The target is a carboxymuconolactone decarboxylase-like domain-containing protein from Gammaproteobacteria.

Target sequence: MGHNVINIPADEHTVSRLSTPEEASLQQETLEALESVRMNGKLAEVYLQFANSEHALRAYLHMEQALAGGSLSKTETEAIKLWVSQQTGCDYCLSVHTFKSKQAGLNAEQQRALRKGEPTGDSRIDCMLKVAQALMQVRGKLPEALLAEARETGLSDENLVDLTMAISTIYFTNLTNHINDSISSLPPAPDLS

Starting minibinder sequence: MKITASELRELLADGDKEEALSKLLNFFPYGGDNLSDSTLEKQAAYDGVSVDEYNKQSAEAAKEEAKELAAKYSDERLERMIDAMEMFNADDD

Structure prediction before any mutation:
């Protein structure tokens, strides 16, 4: 078992910045979509805050459902989500995806490597990270050599498209949570230092 | 040993803040209380230990952190963590 050192800050705020619509006020289609993220009868408050734009929330939830049924494993999608969340600096998302990545089988050492942009030792995940880094940092086309490497690693065209969907879905929540300054109910992600 | 939200709320109501936090830290960042059996076996194998030893080490790490950190968390913050645990409980609720 790897050692996780948790740097838990003092409590700092209790109010998010976007309004929190009442669930009863939402359109029927939105209520139906929200069932996909209801857990034990409970709904995370951030989804109500995202519902200030009901059509955006529904589109996001449908993308998450498509991703979950797609070509990437849960481990692979959580690895990408954790890496992207570090790049955008979304503390709320880092705490959630630290928890979810552990559930998906990424150990503490792999989680730290992901957040530092270092290899995890899983060849598919590591190649997907190289592609994601190139896509998010480079203006223009993915380098031909990297695409060839991805194919040699065994990443299909479907995997590559689903990778962009994973990046897009987590980026939506990273940025919206930055606007909202979302209140976390989980312990913060471990300190990298 | 899977802790329930009811047990945690009882600990908090009794003023056992350190114990409540220890159980919460063992659920979220340290331990296997939130892992499926197959994931738990994989993580224990990676560490080179049995599942029982993995769980023991995780619980001890959570205890040590709770000992240092319990005074920093308000009862309200702990209630939010209990609510999150209840929401995210993956397998046996």
């Amino acid at each position: 078992m790897g050692h996780n050192v948790i740097n838990i800050p003092a409590d700092e705020h209790t109010v998010s910045r976007l309004s929190t619509p009442e669930e009863a006020s939402l359109q029927q289609e939105t209520l139906e979509a929200l069932e996909s993220v209801r857990m034990n009868g409970k709904l995370a408050e951030v989804y109500l805050q995202f519902a200030n734009s009901e059509h955006a929330l529904r589109a996001y939830l449908h993308m998450e459902q498509a991703l979950a049924g797609g070509s990437l494993s849960k481990t692979e999608t959580e690895a990408i989500k954790l890496w992207v969340s570090q790049q955008t600096g979304c503390d709320y998302c880092l705490s959630v995806h630290t928890f979810k990545s552990k559930q998906a089988g990424l150990n503490a050492e792999q989680q730290r490597a992901l957040r530092k942009g270092e290899p995890t030792g899983d060849s598919r995940i590591d190649c997907m990270l190289k592609v994601a880094q190139a896509l998010m940092q480079v203006r223009g086309k993915l380098p031909e050599a990297l695409l060839a490497e991805a194919r040699e690693t065994g990443l299909s065209d479907e995997n590559l498209v689903d990778l962009t969907m994973a990046i897009s879905t987590i980026y939506f929540t990273n940025l919206t949570n930055h606007i909202n300054d979302s209140i976390s109910s989980l312990p913060p992600a471990p300190d990298l230092s | 040993m899977k802790i329930t939200a009811s047990e945690l709320r009882e600990l908090l109501a009794d003023g056992d803040k350190e114990e409540a936090l220890s159980k919460l830290l063992n659920f979220f960042p340290y331990g296997g209380d939130n892992l499926s059996d197959s994931t738990l076996e994989k993580q224990a194998a990676y560490d080179g230990v049995s599942v029982d030893e993995y769980n023991k080490q995780s619980a001890e790490a959570a205890k040590e952190e709770a000992k240092e950190l319990a005074a920093k968390y308000s009862d309200e913050r702990l209630e939010r963590m209990i609510d999150a645990m209840e929401m995210f409980n993956a397998d046996d609720d």

Every structure and effect on binding described here is computed, not measured in an experiment.

## Variant 1: L69R

Binder L69, in helix 4, has no steady target contact. What does a positive charge do here?

Result: The predicted effect is neutral, so the starting sequence remains the working design. R69 only grazes target P188.

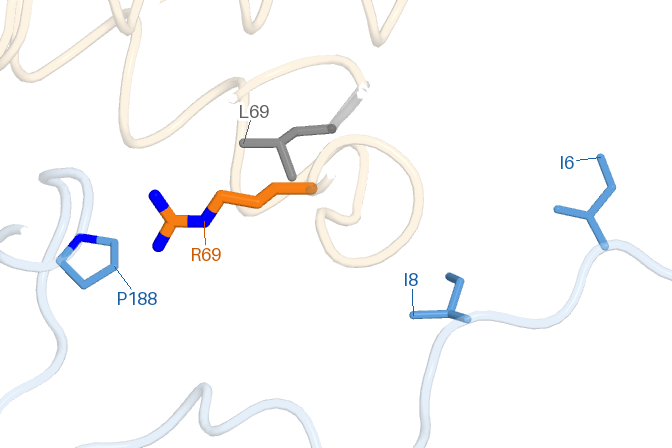
L69R beside target I6, I8 and P188, with the old side chain gray, the new one orange and target residues blue. Dashes in these pictures mark polar contacts in a single prediction; the text goes by what most predictions agree on, which may be fewer bonds.

## Variant 2: L69I

Does isoleucine, branched nearer the backbone, differ from the unengaged binder L69?

Result: The two perform alike in silico, and leucine stays. I69 also finds no lasting partner.

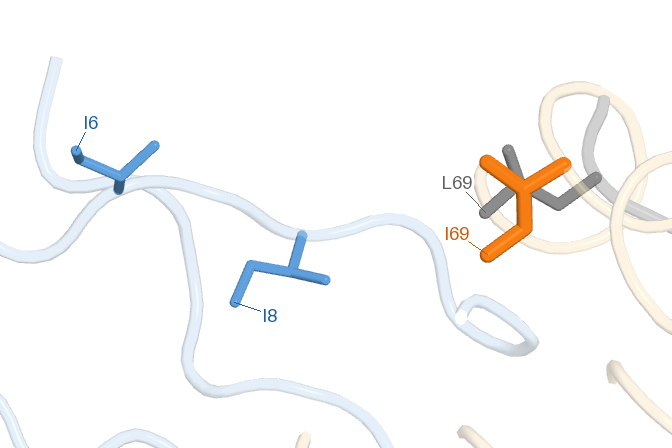
L69I near target I6 and I8.

## Variant 3: Q57R

Binder Q57, also in helix 4, lacks a steady target contact. How does arginine fare?

Result: It is expected neither to help nor to hurt, and is dropped. R57 does not engage the target either.

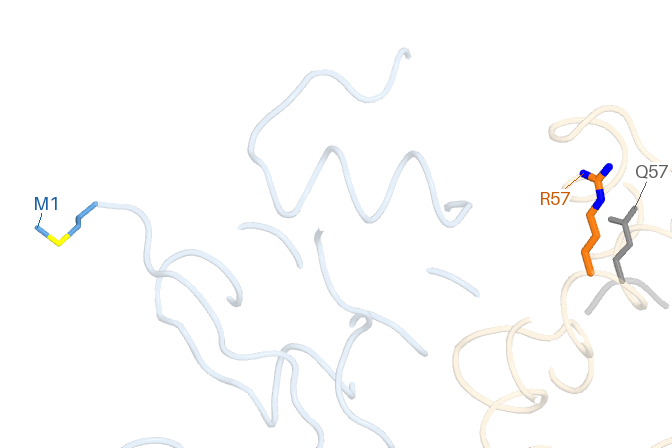
Q57R with target M1.

## Variant 4: F28W+E86D

Binder F28, in helix 2, rests against target F99, L186 and P187. Binder E86, in helix 5, forms a salt bridge with target K42 and a backbone hydrogen bond to target N40. What follows from enlarging the ring and shortening the acid?

Result: The pair is computed to be unfavorable and is discarded. No reliable pose emerges. Tryptophan may crowd its site, or aspartate may fall short of the lysine.

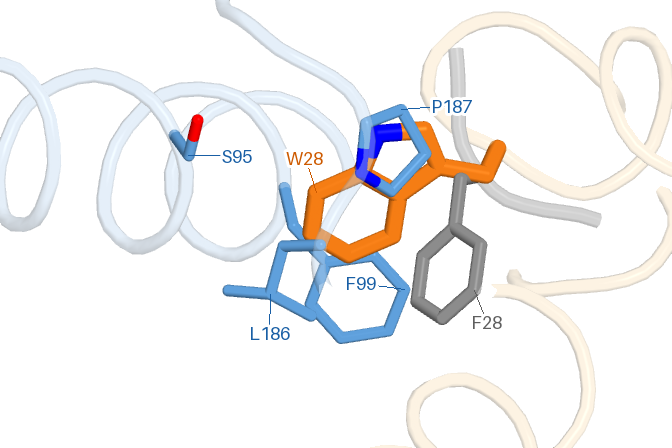
F28W among target S95, F99, L186 and P187.

## Variant 5: L69F

What if an aromatic ring replaces binder L69, which has no steady partner?

Result: Predicted binding is about the same, and L69 remains. F69 reaches target I8, while elsewhere the binder gains a hydrogen bond to target K102 and loses packing against S185.

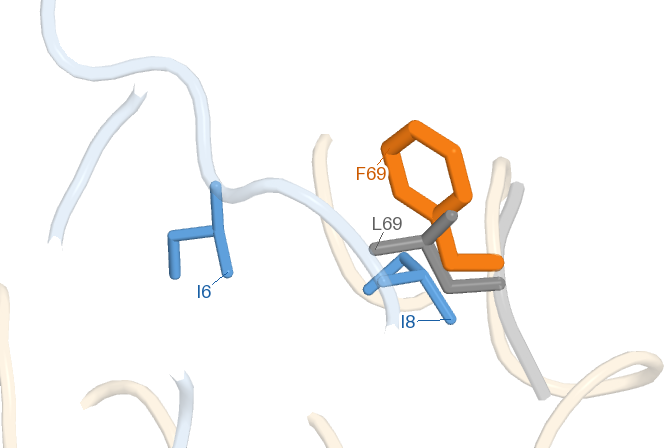
L69F near target I6 and I8.

## Variant 6: A84S+M87R

In binder helix 5, A84 touches target S185, and M87 lies against target M39 and K42. How do more polar side chains compare?

Result: This variant is less likely to bind, by the model, and is set aside. Its placement is uncertain, and the effects of the two changes cannot be separated.

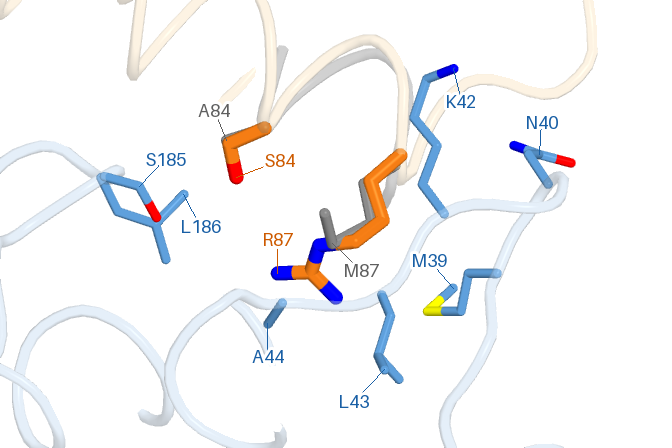
A84S+M87R with target M39, K42, S185 and their neighbors.

## Variant 7: M87E

Binder M87 contacts target M39 and the positively charged K42. What does an acid do there?

Result: Glutamate is expected to hurt, so methionine stays. No dependable pose is available, but the site probably prefers a flexible nonpolar chain, which can lie along target M39 and the hydrocarbon stem of K42.

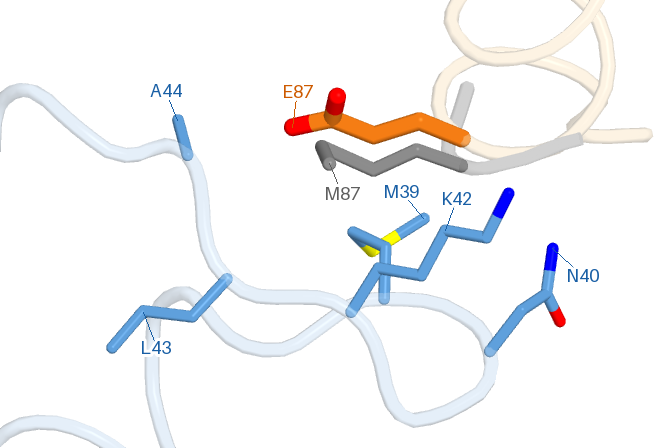
M87E beside target M39, N40, K42, L43 and A44.

## Variant 8: S58L

Binder S58, in helix 4, makes no steady target contact. What happens with a larger, nonpolar leucine?

Result: The predicted effect is strongly negative, and serine is retained. The binder cannot be placed reliably, so contacts offer no explanation. Added bulk might disturb its own fold.

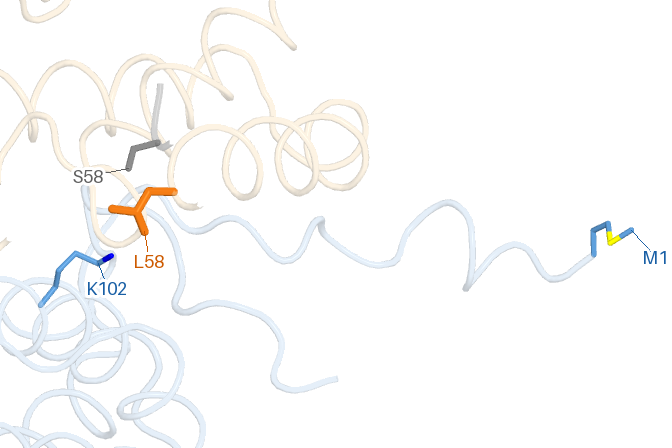
S58L with target M1 and K102.

## Variant 9: Y46H

Binder Y46, in helix 3, leans on target N107. How does histidine's smaller ring compare?

Result: The change is computed to be neutral and is not kept. H46 hydrogen-bonds to target N107, perhaps an even trade for the packing.

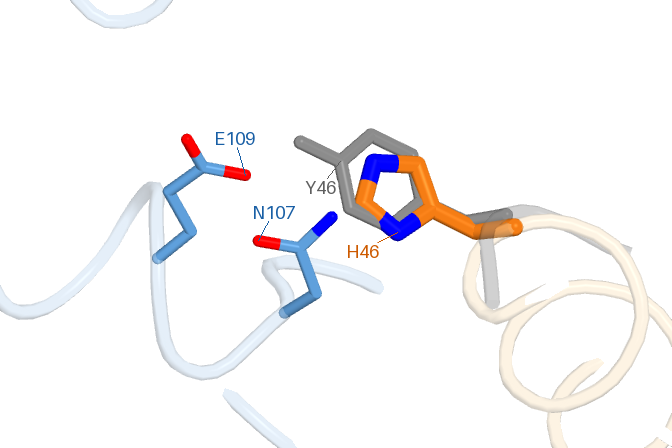
Y46H near target N107 and E109.

## Variant 10: P29G

Binder P29, in helix 2, brushes target K102 and P187. What comes of swapping rigid proline for flexible glycine?

Result: P29G is expected to help and enters the working design. G29 only skims target K102. Binder N89 gains a backbone hydrogen bond to target N40, although binder Q43 and R80 lose contacts. Removing proline may let the backbone settle more comfortably.

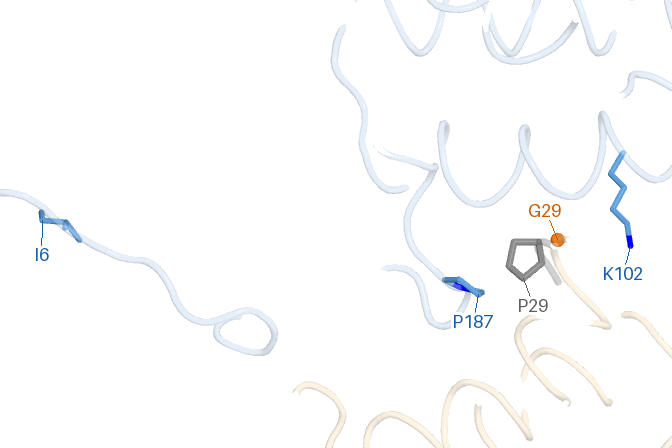
P29G with target I6, K102 and P187.

## Variant 11: L25I

Binder L25, in helix 2, sits against target P187. Does moving its branch point matter?

Result: The variant underperforms the working design in silico and is dropped. I25 scarcely reaches target P187, and binder N89 loses its bond to target N40. Isoleucine seems to fit less snugly in this setting.

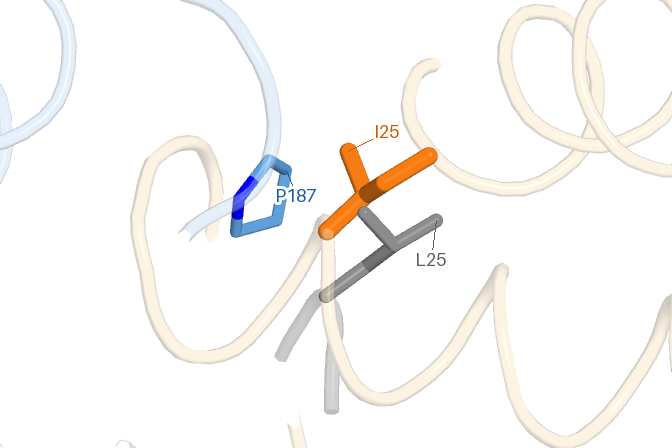
L25I beside target P187.

## Variant 12: R80K

Binder R80, in helix 5, now only grazes target S185. What does lysine, with the same charge, do?

Result: The model finds binding about equally likely, so R80 stays. K80 makes the same marginal contact, which suggests a peripheral position.

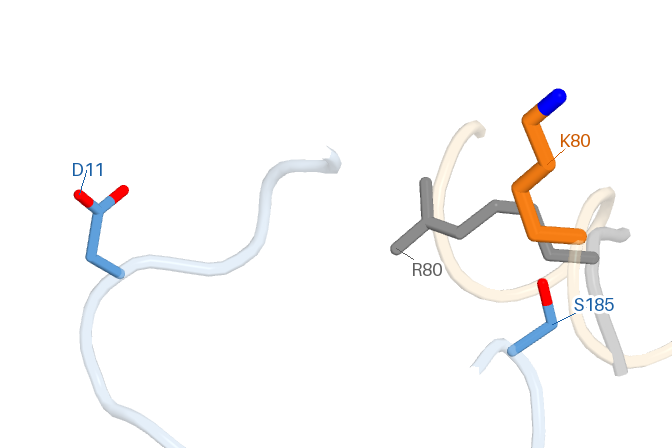
R80K near target D11 and S185.

## Variant 13: F28Y+R77E

Binder F28 contacts target F99, L186 and P187, while binder R77, in helix 5, hydrogen-bonds to the target backbone at S185 and L186. What follows from adding a hydroxyl to one and reversing the other's charge?

Result: The pair is computed to be highly unfavorable and is rejected. Y28 keeps the ring's partners, but E77 loses steady contact. Glutamate cannot donate hydrogen bonds to backbone carbonyls as arginine does, a plausible cause, though neither change is tested alone.

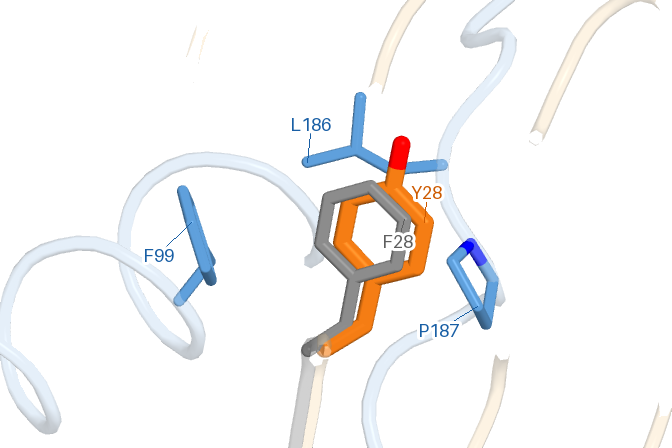
F28Y among target F99, L186 and P187.

## Variant 14: L25I+G29T

Binder L25 rests on target P187, and binder G29 lightly touches target K102. How do two side chains branched near the backbone fare together?

Result: The predicted effect is strongly positive, and both changes join the working design. I25 packs against target P187, and T29 reaches target P190. Binder Y30 gains contact with target A108, and binder N34 and Q43 hydrogen-bond to target Q103 and K102, respectively, though some packing elsewhere is lost.

Only G29T separates this design from variant 11, so threonine makes the difference when I25 is present. It may seat helix 2 better against the target's prolines. Whether I25 is preferable to leucine here is untested.

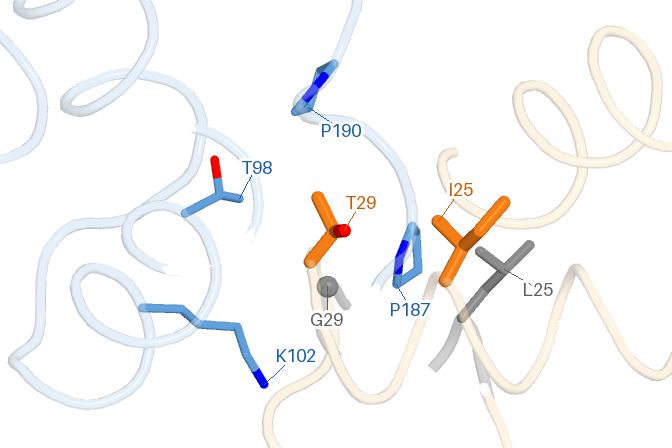
L25I+G29T with target T98, K102, P187 and P190.

## Variant 15: I25A

Binder I25 now lies against target P187. What happens when it is trimmed to alanine?

Result: This is expected to hurt greatly, so isoleucine remains. A25 has no steady target contact, and binder Y30 and Q43 lose contacts too. A methyl group is probably too short to reach the proline ring.

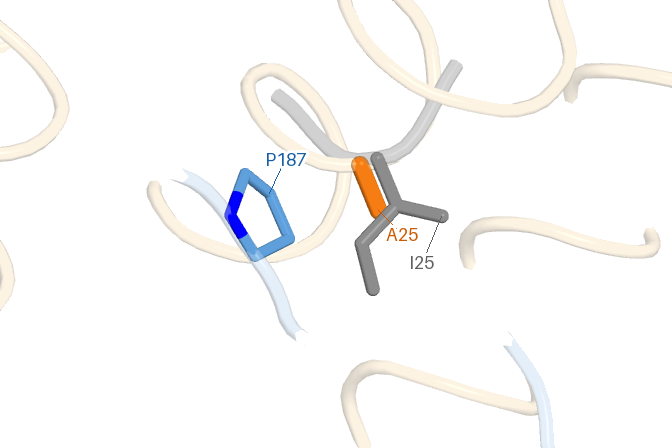
I25A beside target P187.

## Variant 16: M81L+M87P

In binder helix 5, M81 touches target P187. Binder M87 meets target M39, K42 and A44, and its backbone hydrogen-bonds to target N40. How do leucine and proline compare?

Result: The variant underperforms by a wide margin in silico and is discarded. L81 adds contact with target L186, P87 loses target A44, and hydrogen bonds to target E12, K102 and L186 disappear. Proline may distort the helix, but leucine could share the blame.

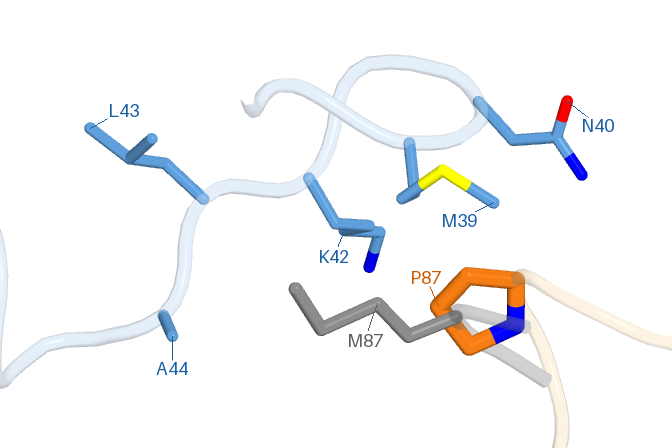
M87P beside target M39, N40, K42, L43 and A44.

## What the predictions favor

The best design overall is variant 14, which carries L25I+P29T relative to the start and far outperforms it in silico, with a confidently predicted interface.

Final sequence: MKITASELRELLADGDKEEALSKLINFFTYGGDNLSDSTLEKQAAYDGVSVDEYNKQSAEAAKEEAKELAAKYSDERLERMIDAMEMFNADDD

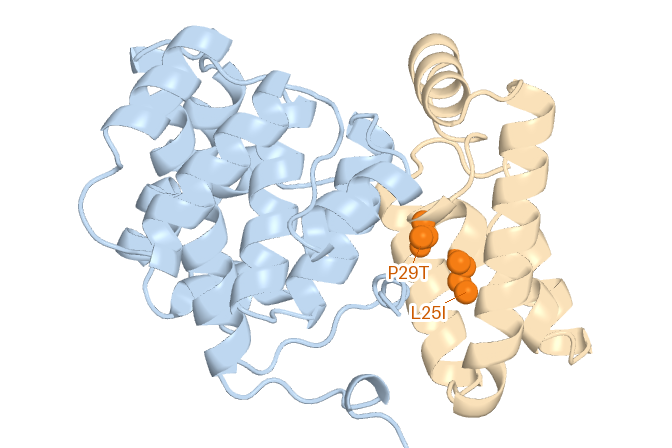
The final complex, with the target pale blue, the binder pale orange and the side chains of L25I+P29T as orange spheres.

The predictions favor nonpolar packing along the target's proline-rich loop from L186 to P190. That means a sizable aliphatic side chain at binder position 25, threonine at 29 alongside I25, and retention of F28 and M81. The binder's aromatic F27, F28 and F88 gather around target F99, and its flexible M87 covers target M39, K42 and A44.

Polar contacts complete the modelled interface. Binder R77 donates a hydrogen bond to the backbone of target L186, while binder N34, Q43 and D47 bond to the target stretch from K102 to N107.

In the binder, the predictions disfavor alanine at 25, proline at 29, leucine at 58 and glutamate at 87. Larger rings at 28, an acid at 77, and arginine or proline at 87 are suspect, but only on evidence from paired changes. The substitutions tried at 46, 57, 69 and 80 make little predicted difference.